# Substitutions in a minibinder against an Aquifex Fido domain

The starting design is a helical minibinder of 84 residues with no well-defined position on its target, the Fido domain of the probable protein adenylyltransferase aq_aa38 from Aquifex aeolicus.

Target sequence: VSEALILWIYENLWKGFNVPKGYRKSDMVIFGAKFSPPPPYVVPNLIRTIVNWLRNEKTIDVVKKSIIFHTLFEVIHPFPDGNGRVGRILLNAILVENGLLNVAFRNREKYISALREAEEGAIVVVEKLSR

Starting binder: MSDRERRMLRFAFQVLRIQSLALNSQMGGVDPDVEREFDRVEREIDEAERRGELDFEVVDRFLDRLVRVFYRLNDSLRRQLARQ

Here is the predicted structure of the unmutated complex.
Amino acid sequence: VSEALILWIYENLWKGFNVPKGYRKSDMVIFGAKFSPPPPYVVPNLIRTIVNWLRNEKTIDVVKKSIIFHTLFEVIHPFPDGNGRVGRILLNAILVENGLLNVAFRNREKYISALREAEEGAIVVVEKLSR
Amino acid sequence: MSDRERRMLRFAFQVLRIQSLALNSQMGGVDPDVEREFDRVEREIDEAERRGELDFEVVDRFLDRLVRVFYRLNDSLRRQLARQ
């Protein structure tokens, strides 16, 4: 997983639609969330930071790393739309890179509910990284 | 344990549950204990939280148990597909 791959996934997800390329340039509101994502000017550095962490962290089990990375990605909310789908593709990409089979997210309602609860915890980490 | 840390644990639990149930479904439901194992761990988490006994070490042990379930199912499905 790399920054280039993240951008490629986003752009290919929206191929043929009229959406801005690259990271968002505006502040965002996440429907149902009790926090605001970081300001757009810090988004590229935050993404670079969590990608570097994912690559260099060797002491945490890869399945645990993939979940931590996914949560941090969703809190950063780097794109104008499709963050949930991109984040799930990236979680599975981490599994495949490590010789594991990817998995479908069959119960999307339960997944979304759980993610909203976790994001309040992860925002503290993202805020510290933004400084 | 802070409320933020508890919510992160709950999210990790649900992701592992969703992934493990999806793998078991792809195998035709051959491991009937998967949902029971997740239900058991959920009850243990709830009980430890109620007793004020959740800390990072306890949380890590719960996640390790669930990760082992995920690895078991992933490996079993891989072997099943190789036989085809």

All structures and binding changes here are computed, and none has been checked by experiment. Each mutant adds one substitution to the incumbent, the best design so far, and is compared with it. A substitution carries forward only if its mutant becomes the incumbent.

## Glutamine 19 to leucine

With leucine at binder position 19, is binding stronger or weaker?

Prediction: Neither; it is about equal. This helix 1 substitution trades a polar amide for a hydrocarbon, but neither version settles reliably on the target, so there are no contacts to compare. Gln19 stays.

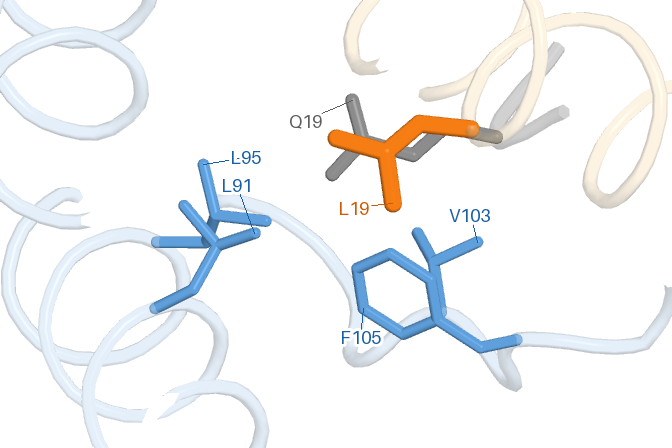
Glutamine 19 (gray) to leucine (orange), with target residues Leu91, Leu95, Val103 and Phe105 in blue. Each close-up shows one of several predicted models, with close polar atoms joined by dashes; the text follows the consensus of the predictions, so the two can differ.

## Valine 15 to phenylalanine

True or false: this mutant and the incumbent bind about equally?

Prediction: False; the mutant binds far better. The binder now takes a definite position, with Phe15 of helix 1 against target Ile67, Leu91 and Phe105. The large ring plausibly anchors it by reaching across this hydrophobic patch. This mutant becomes the incumbent.

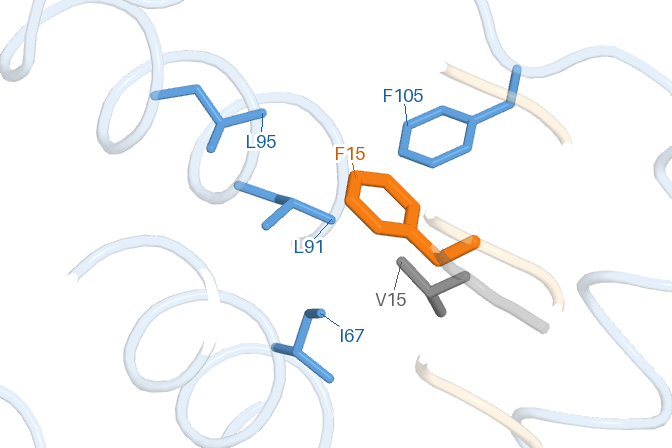
Valine 15 to phenylalanine, beside target Ile67, Leu91, Leu95 and Phe105.

## Leucine 81 to tyrosine

Suppose tyrosine replaces Leu81 in binder helix 3. What happens to binding?

Prediction: Probably little. Leu81 touches target Leu101, whereas tyrosine finds no lasting partner. Binder Arg78 shifts from target Leu101 to Gly99, and binder Gln19 gains a hydrogen bond to target Asn92, so gains and losses may cancel.

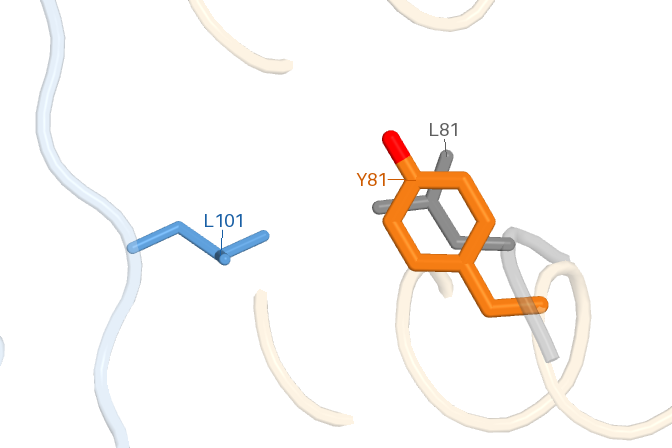
Leucine 81 to tyrosine, with target Leu101.

## Alanine 12 to serine

Does serine at position 12 strengthen the binder's hold?

Prediction: No, binding gets far weaker. Ala12, in helix 1, rests against target Ile67, and with serine the binder loses its defined placement. A hydroxyl is probably costly to bury against a side chain that offers no hydrogen bond.

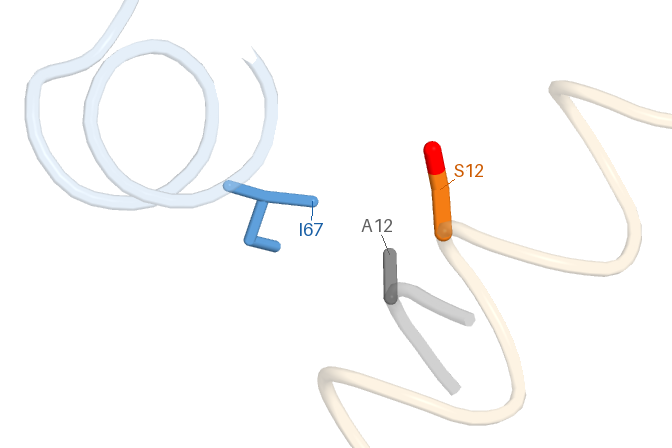
Alanine 12 to serine, with target Ile67.

## Arginine 4 to tyrosine

Does tyrosine in place of binder Arg4 help or harm binding?

Prediction: It helps. Near the start of helix 1, arginine contacts target Gly121 and Val125, while tyrosine lies against Gly121 and Ala122. A flat ring may suit the shallow surface these small residues create. Although binder Leu23 loses touch with target Val103, the mutant becomes the incumbent, carrying Tyr4 and Phe15.

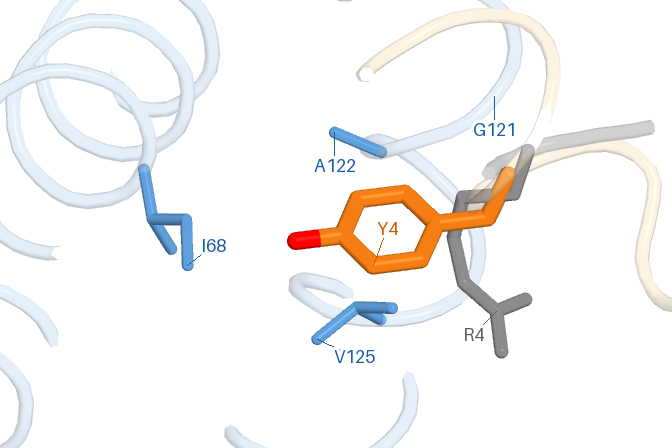
Arginine 4 to tyrosine, near target Ile68, Gly121, Ala122 and Val125.

## Alanine 22 to leucine

Which word fits binding with leucine at binder position 22: stronger or weaker?

Prediction: Neither; it is about the same. Ala22, in helix 1, has no consistent partner, while leucine reaches target Val103. Binder Leu23 also regains that valine, and binder Arg78 meets target Gly99. The added contacts bring no clear computed benefit, so alanine stays.

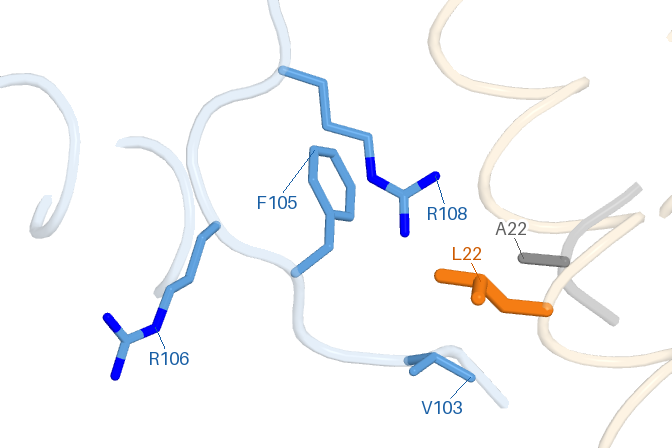
Alanine 22 to leucine, with target Val103, Phe105, Arg106 and Arg108.

## Isoleucine 18 to glutamine

This mutant binds about as well as the incumbent: true or false?

Prediction: True. Ile18 in binder helix 1 leans on target Tyr111, and glutamine instead meets target Phe105 and Arg106. The new partners may compensate for the old one. Ile18 is retained.

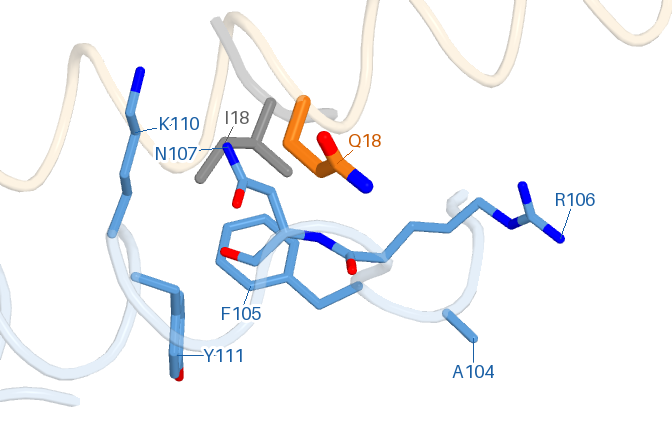
Isoleucine 18 to glutamine, among target residues including Phe105, Arg106 and Tyr111.

## Asparagine 74 to leucine

If leucine replaces Asn74 in binder helix 3, how does binding respond?

Prediction: It probably weakens greatly. Asn74 sits against target Leu100 and Leu101 and hydrogen-bonds to the backbone of Leu101. Leucine is similar in size but cannot make that bond, which may be why the mutant has no dependable docking position.

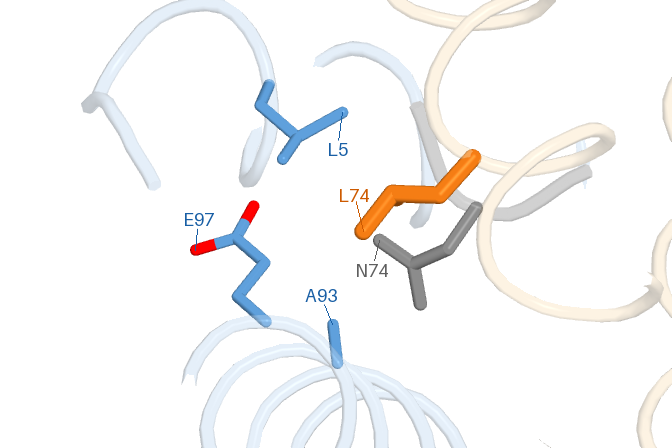
Asparagine 74 to leucine, with the old binder laid onto the new pose and target Leu5, Ala93 and Glu97 drawn.

## Glutamine 19 to isoleucine

Does isoleucine at position 19 tighten the binder's grip?

Prediction: No, binding becomes much weaker. Gln19 touches target Val103, and isoleucine adds target Ile67 and Phe105. However, binder Tyr4 and Met8 alter their contacts, and binder Arg7 loses its packing and backbone hydrogen bond with target Glu117. The local gain may come at the price of shifting helix 1.

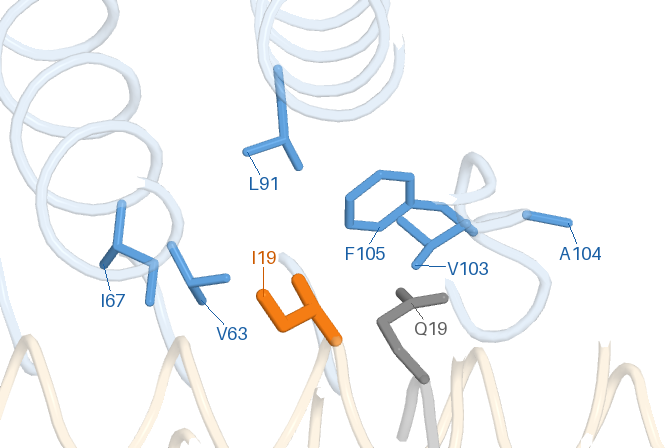
Glutamine 19 to isoleucine, with target residues including Ile67, Val103 and Phe105.

## Phenylalanine 70 to leucine

Put plainly, does leucine at binder position 70 help or harm binding?

Prediction: It harms it severely. Phe70, in helix 3, presses against target Val63 and Leu100, which leucine only grazes, probably because it is too small. Helix 1 contacts rearrange too, with binder Phe11 losing target Ala118 and binder Met8 losing target Thr71.

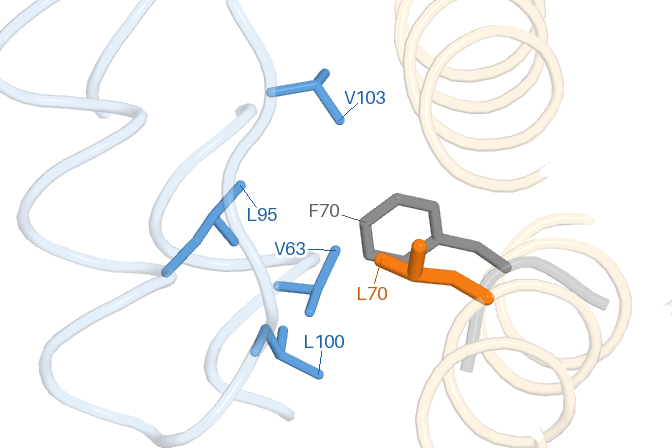
Phenylalanine 70 to leucine, beside target Val63, Leu95, Leu100 and Val103.

## Phenylalanine 15 to isoleucine

Is binding stronger or weaker with isoleucine at binder position 15?

Prediction: Weaker. Isoleucine keeps the ring's contacts with target Ile67, Leu91 and Tyr111 but misses Phe105. Binder Ile18 and Gln19 also lose target Tyr111 and Val103, respectively. These losses may outweigh the contacts gained by binder Leu23 and Phe70.

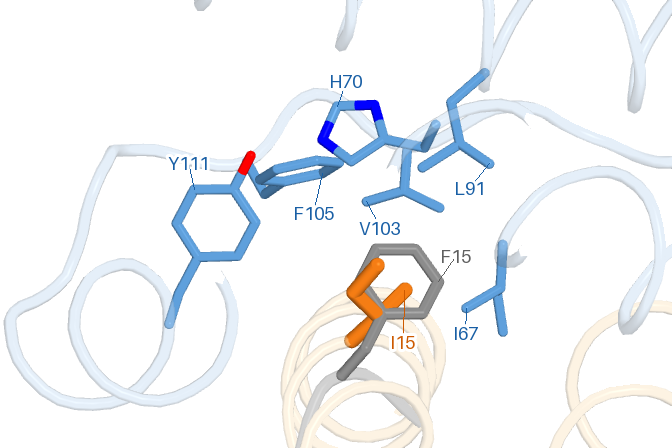
Phenylalanine 15 to isoleucine, with target residues including Ile67, Leu91, Phe105 and Tyr111.

## Tyrosine 71 to glutamate

Is it true that this mutant and the incumbent bind about equally?

Prediction: No, the mutant binds worse. Tyr71 in binder helix 3 hydrogen-bonds to target Asp61 and lies along Asp61, Val63 and Leu100. Glutamate keeps only the Val63 packing and brings a negative charge close to Asp61, which likely repels it.

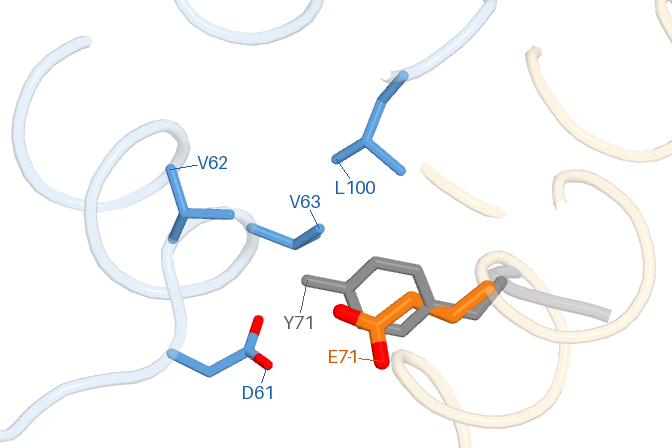
Tyrosine 71 to glutamate, near target Asp61, Val62, Val63 and Leu100.

## Asparagine 74 to isoleucine

Suppose binder Asn74 becomes isoleucine. What does binding do?

Prediction: It likely weakens sharply. As with leucine, the binder no longer finds a reliable position. Both results suggest that the amide's hydrogen bond to the target Leu101 backbone matters more than extra hydrophobic surface, even beside target Leu100 and Leu101.

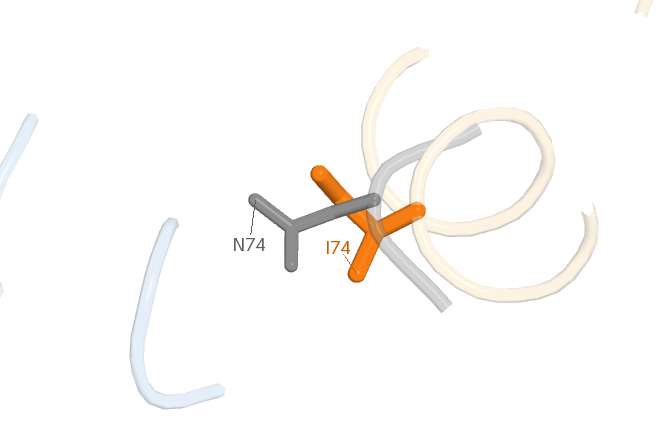
Asparagine 74 to isoleucine, with the old binder laid onto the new pose and no target residue near enough to draw.

## Phenylalanine 15 to valine

Does returning position 15 to valine strengthen the binder's hold?

Prediction: Yes, it strengthens binding. Valine gives up target Ile67, Leu91 and Phe105, keeping only Tyr111, and binder Ile18 leaves that tyrosine. In exchange, binder Gln19 hydrogen-bonds to target Asn92, and binder Leu23 meets target Asn102 and Val103.

With Tyr4 present, the Phe15 anchor may be dispensable, and valine may let helix 1 settle differently. Isoleucine, also smaller than the ring, does not bring the Asn92 bond. The valine mutant becomes the incumbent.

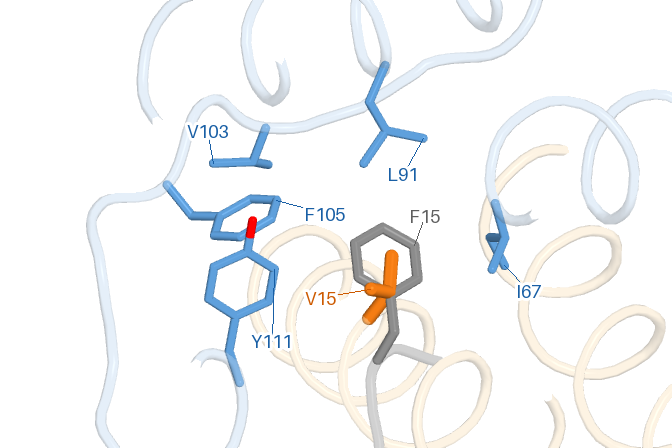
Phenylalanine 15 to valine, with target Ile67, Leu91, Val103, Phe105 and Tyr111.

## Isoleucine 18 to valine

Does shortening binder Ile18 to valine help or harm binding?

Prediction: It harms it. Ile18 now touches target Phe105 and Arg108, but valine reaches only Phe105. Binder Ala22 loses target Val103, and binder Arg17 ends up near target Arg108, another positive charge. Since glutamine is tolerated in an earlier incumbent, reach may count for more here than hydrophobicity.

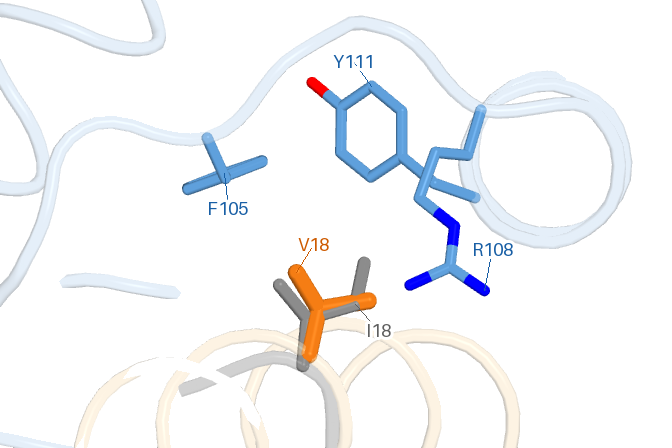
Isoleucine 18 to valine, beside target Phe105, Arg108 and Tyr111.

## Phenylalanine 70 to isoleucine

Stronger or weaker: which describes binding with isoleucine at binder position 70?

Prediction: Far weaker. The ring that meets target Val63 and Leu100 is gone, and the binder's placement becomes uncertain. Together with the leucine result, this suggests that a smaller aliphatic side chain cannot fill the space.

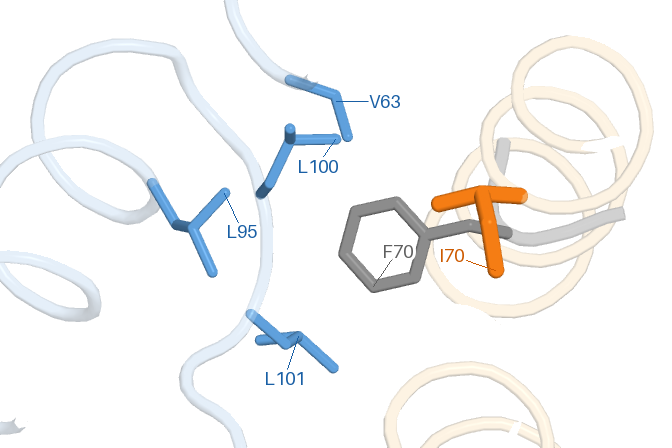
Phenylalanine 70 to isoleucine, with target Val63, Leu95, Leu100 and Leu101.

## Phenylalanine 11 to alanine

True or false: alanine at binder position 11 leaves binding about equal?

Prediction: False; the mutant binds far worse. Phe11, in helix 1, nestles among target Ile67, His70, Tyr111, Ala114, Leu115 and Ala118. A methyl group presumably leaves this pocket largely empty, and the mutant has no settled orientation.

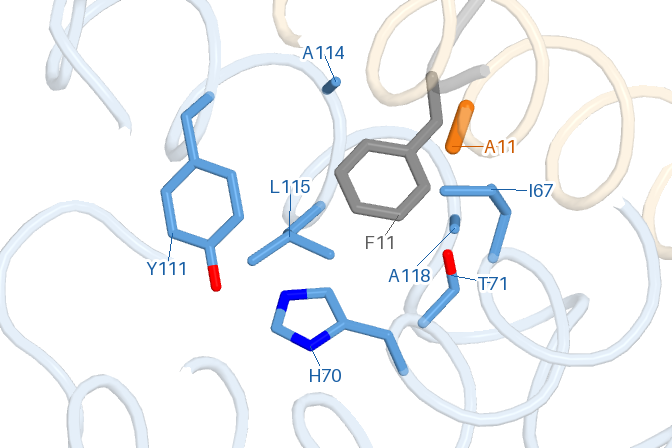
Phenylalanine 11 to alanine, among target residues including Ile67, His70, Tyr111 and Leu115.

## Glutamine 19 to methionine

If methionine replaces binder Gln19, what happens to binding?

Prediction: It probably weakens a great deal. Gln19 now contacts target Asn102 and Val103, with hydrogen bonds to Asn92 and the Val103 backbone. Methionine trades those bonds for hydrophobic contact with target Ile67, Leu95 and Val103. As with isoleucine here, binder Arg7 loses its backbone bond to target Glu117 and binder Tyr4 leaves target Ala122, again suggesting a displaced helix.

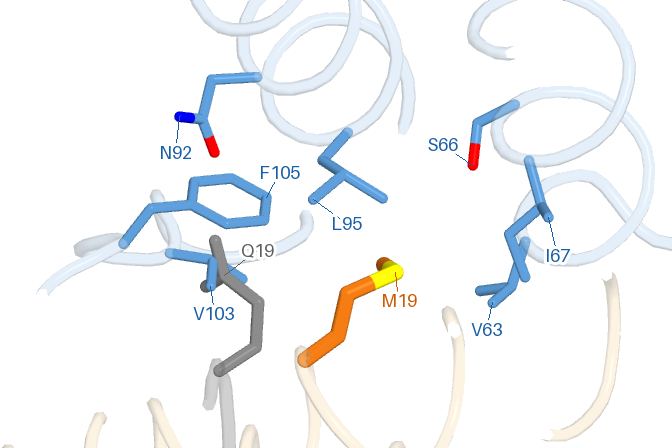
Glutamine 19 to methionine, with target residues including Ile67, Asn92, Leu95 and Val103.

## The best design and what the target wants

The best design is the mutant that restores Val15: MSDYERRMLRFAFQVLRIQSLALNSQMGGVDPDVEREFDRVEREIDEAERRGELDFEVVDRFLDRLVRVFYRLNDSLRRQLARQ

It is predicted to bind far better than the start, with a well-defined interface, yet its only net substitution is arginine 4 to tyrosine.

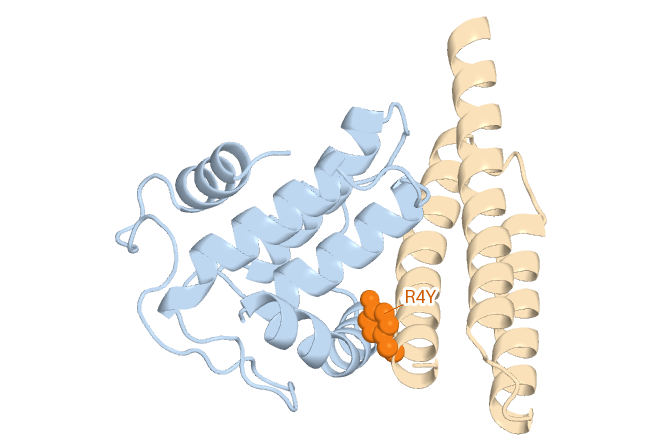
The final complex, with the target pale blue, the binder pale orange and the substituted side chain, Tyr4, as orange spheres.

The predictions favor a binder that engages through helices 1 and 3. On helix 1, they favor tyrosine at position 4 over target Gly121 and Ala122, a large ring at 11 in the pocket between target Ile67 and Leu115, and small, nonpolar alanine at 12. Position 18 appears to need more reach than valine offers. Once the binder is docked, position 19 prefers glutamine, which can hydrogen-bond to target Asn92 and the Val103 backbone. Position 15 depends on context: phenylalanine is favored alongside binder Arg4, and valine alongside Tyr4.

On helix 3, the predictions favor phenylalanine at 70 against target Val63 and Leu100, tyrosine at 71 bonding to target Asp61, and asparagine at 74 bonding to the target Leu101 backbone. Modelled salt bridges, untested by substitution, also link binder Arg7 to target Glu117 and Glu120, and binder Asp60 and Asp64 to target Lys64. The substitutions tried at binder positions 22 and 81 matter little.

The predictions disfavor shrinking the binder's rings at 11 and 70, adding a hydroxyl at 12, placing a negative charge beside target Asp61, and replacing the amides at 19 and 74 with hydrophobic side chains, however greasy the neighboring surface looks.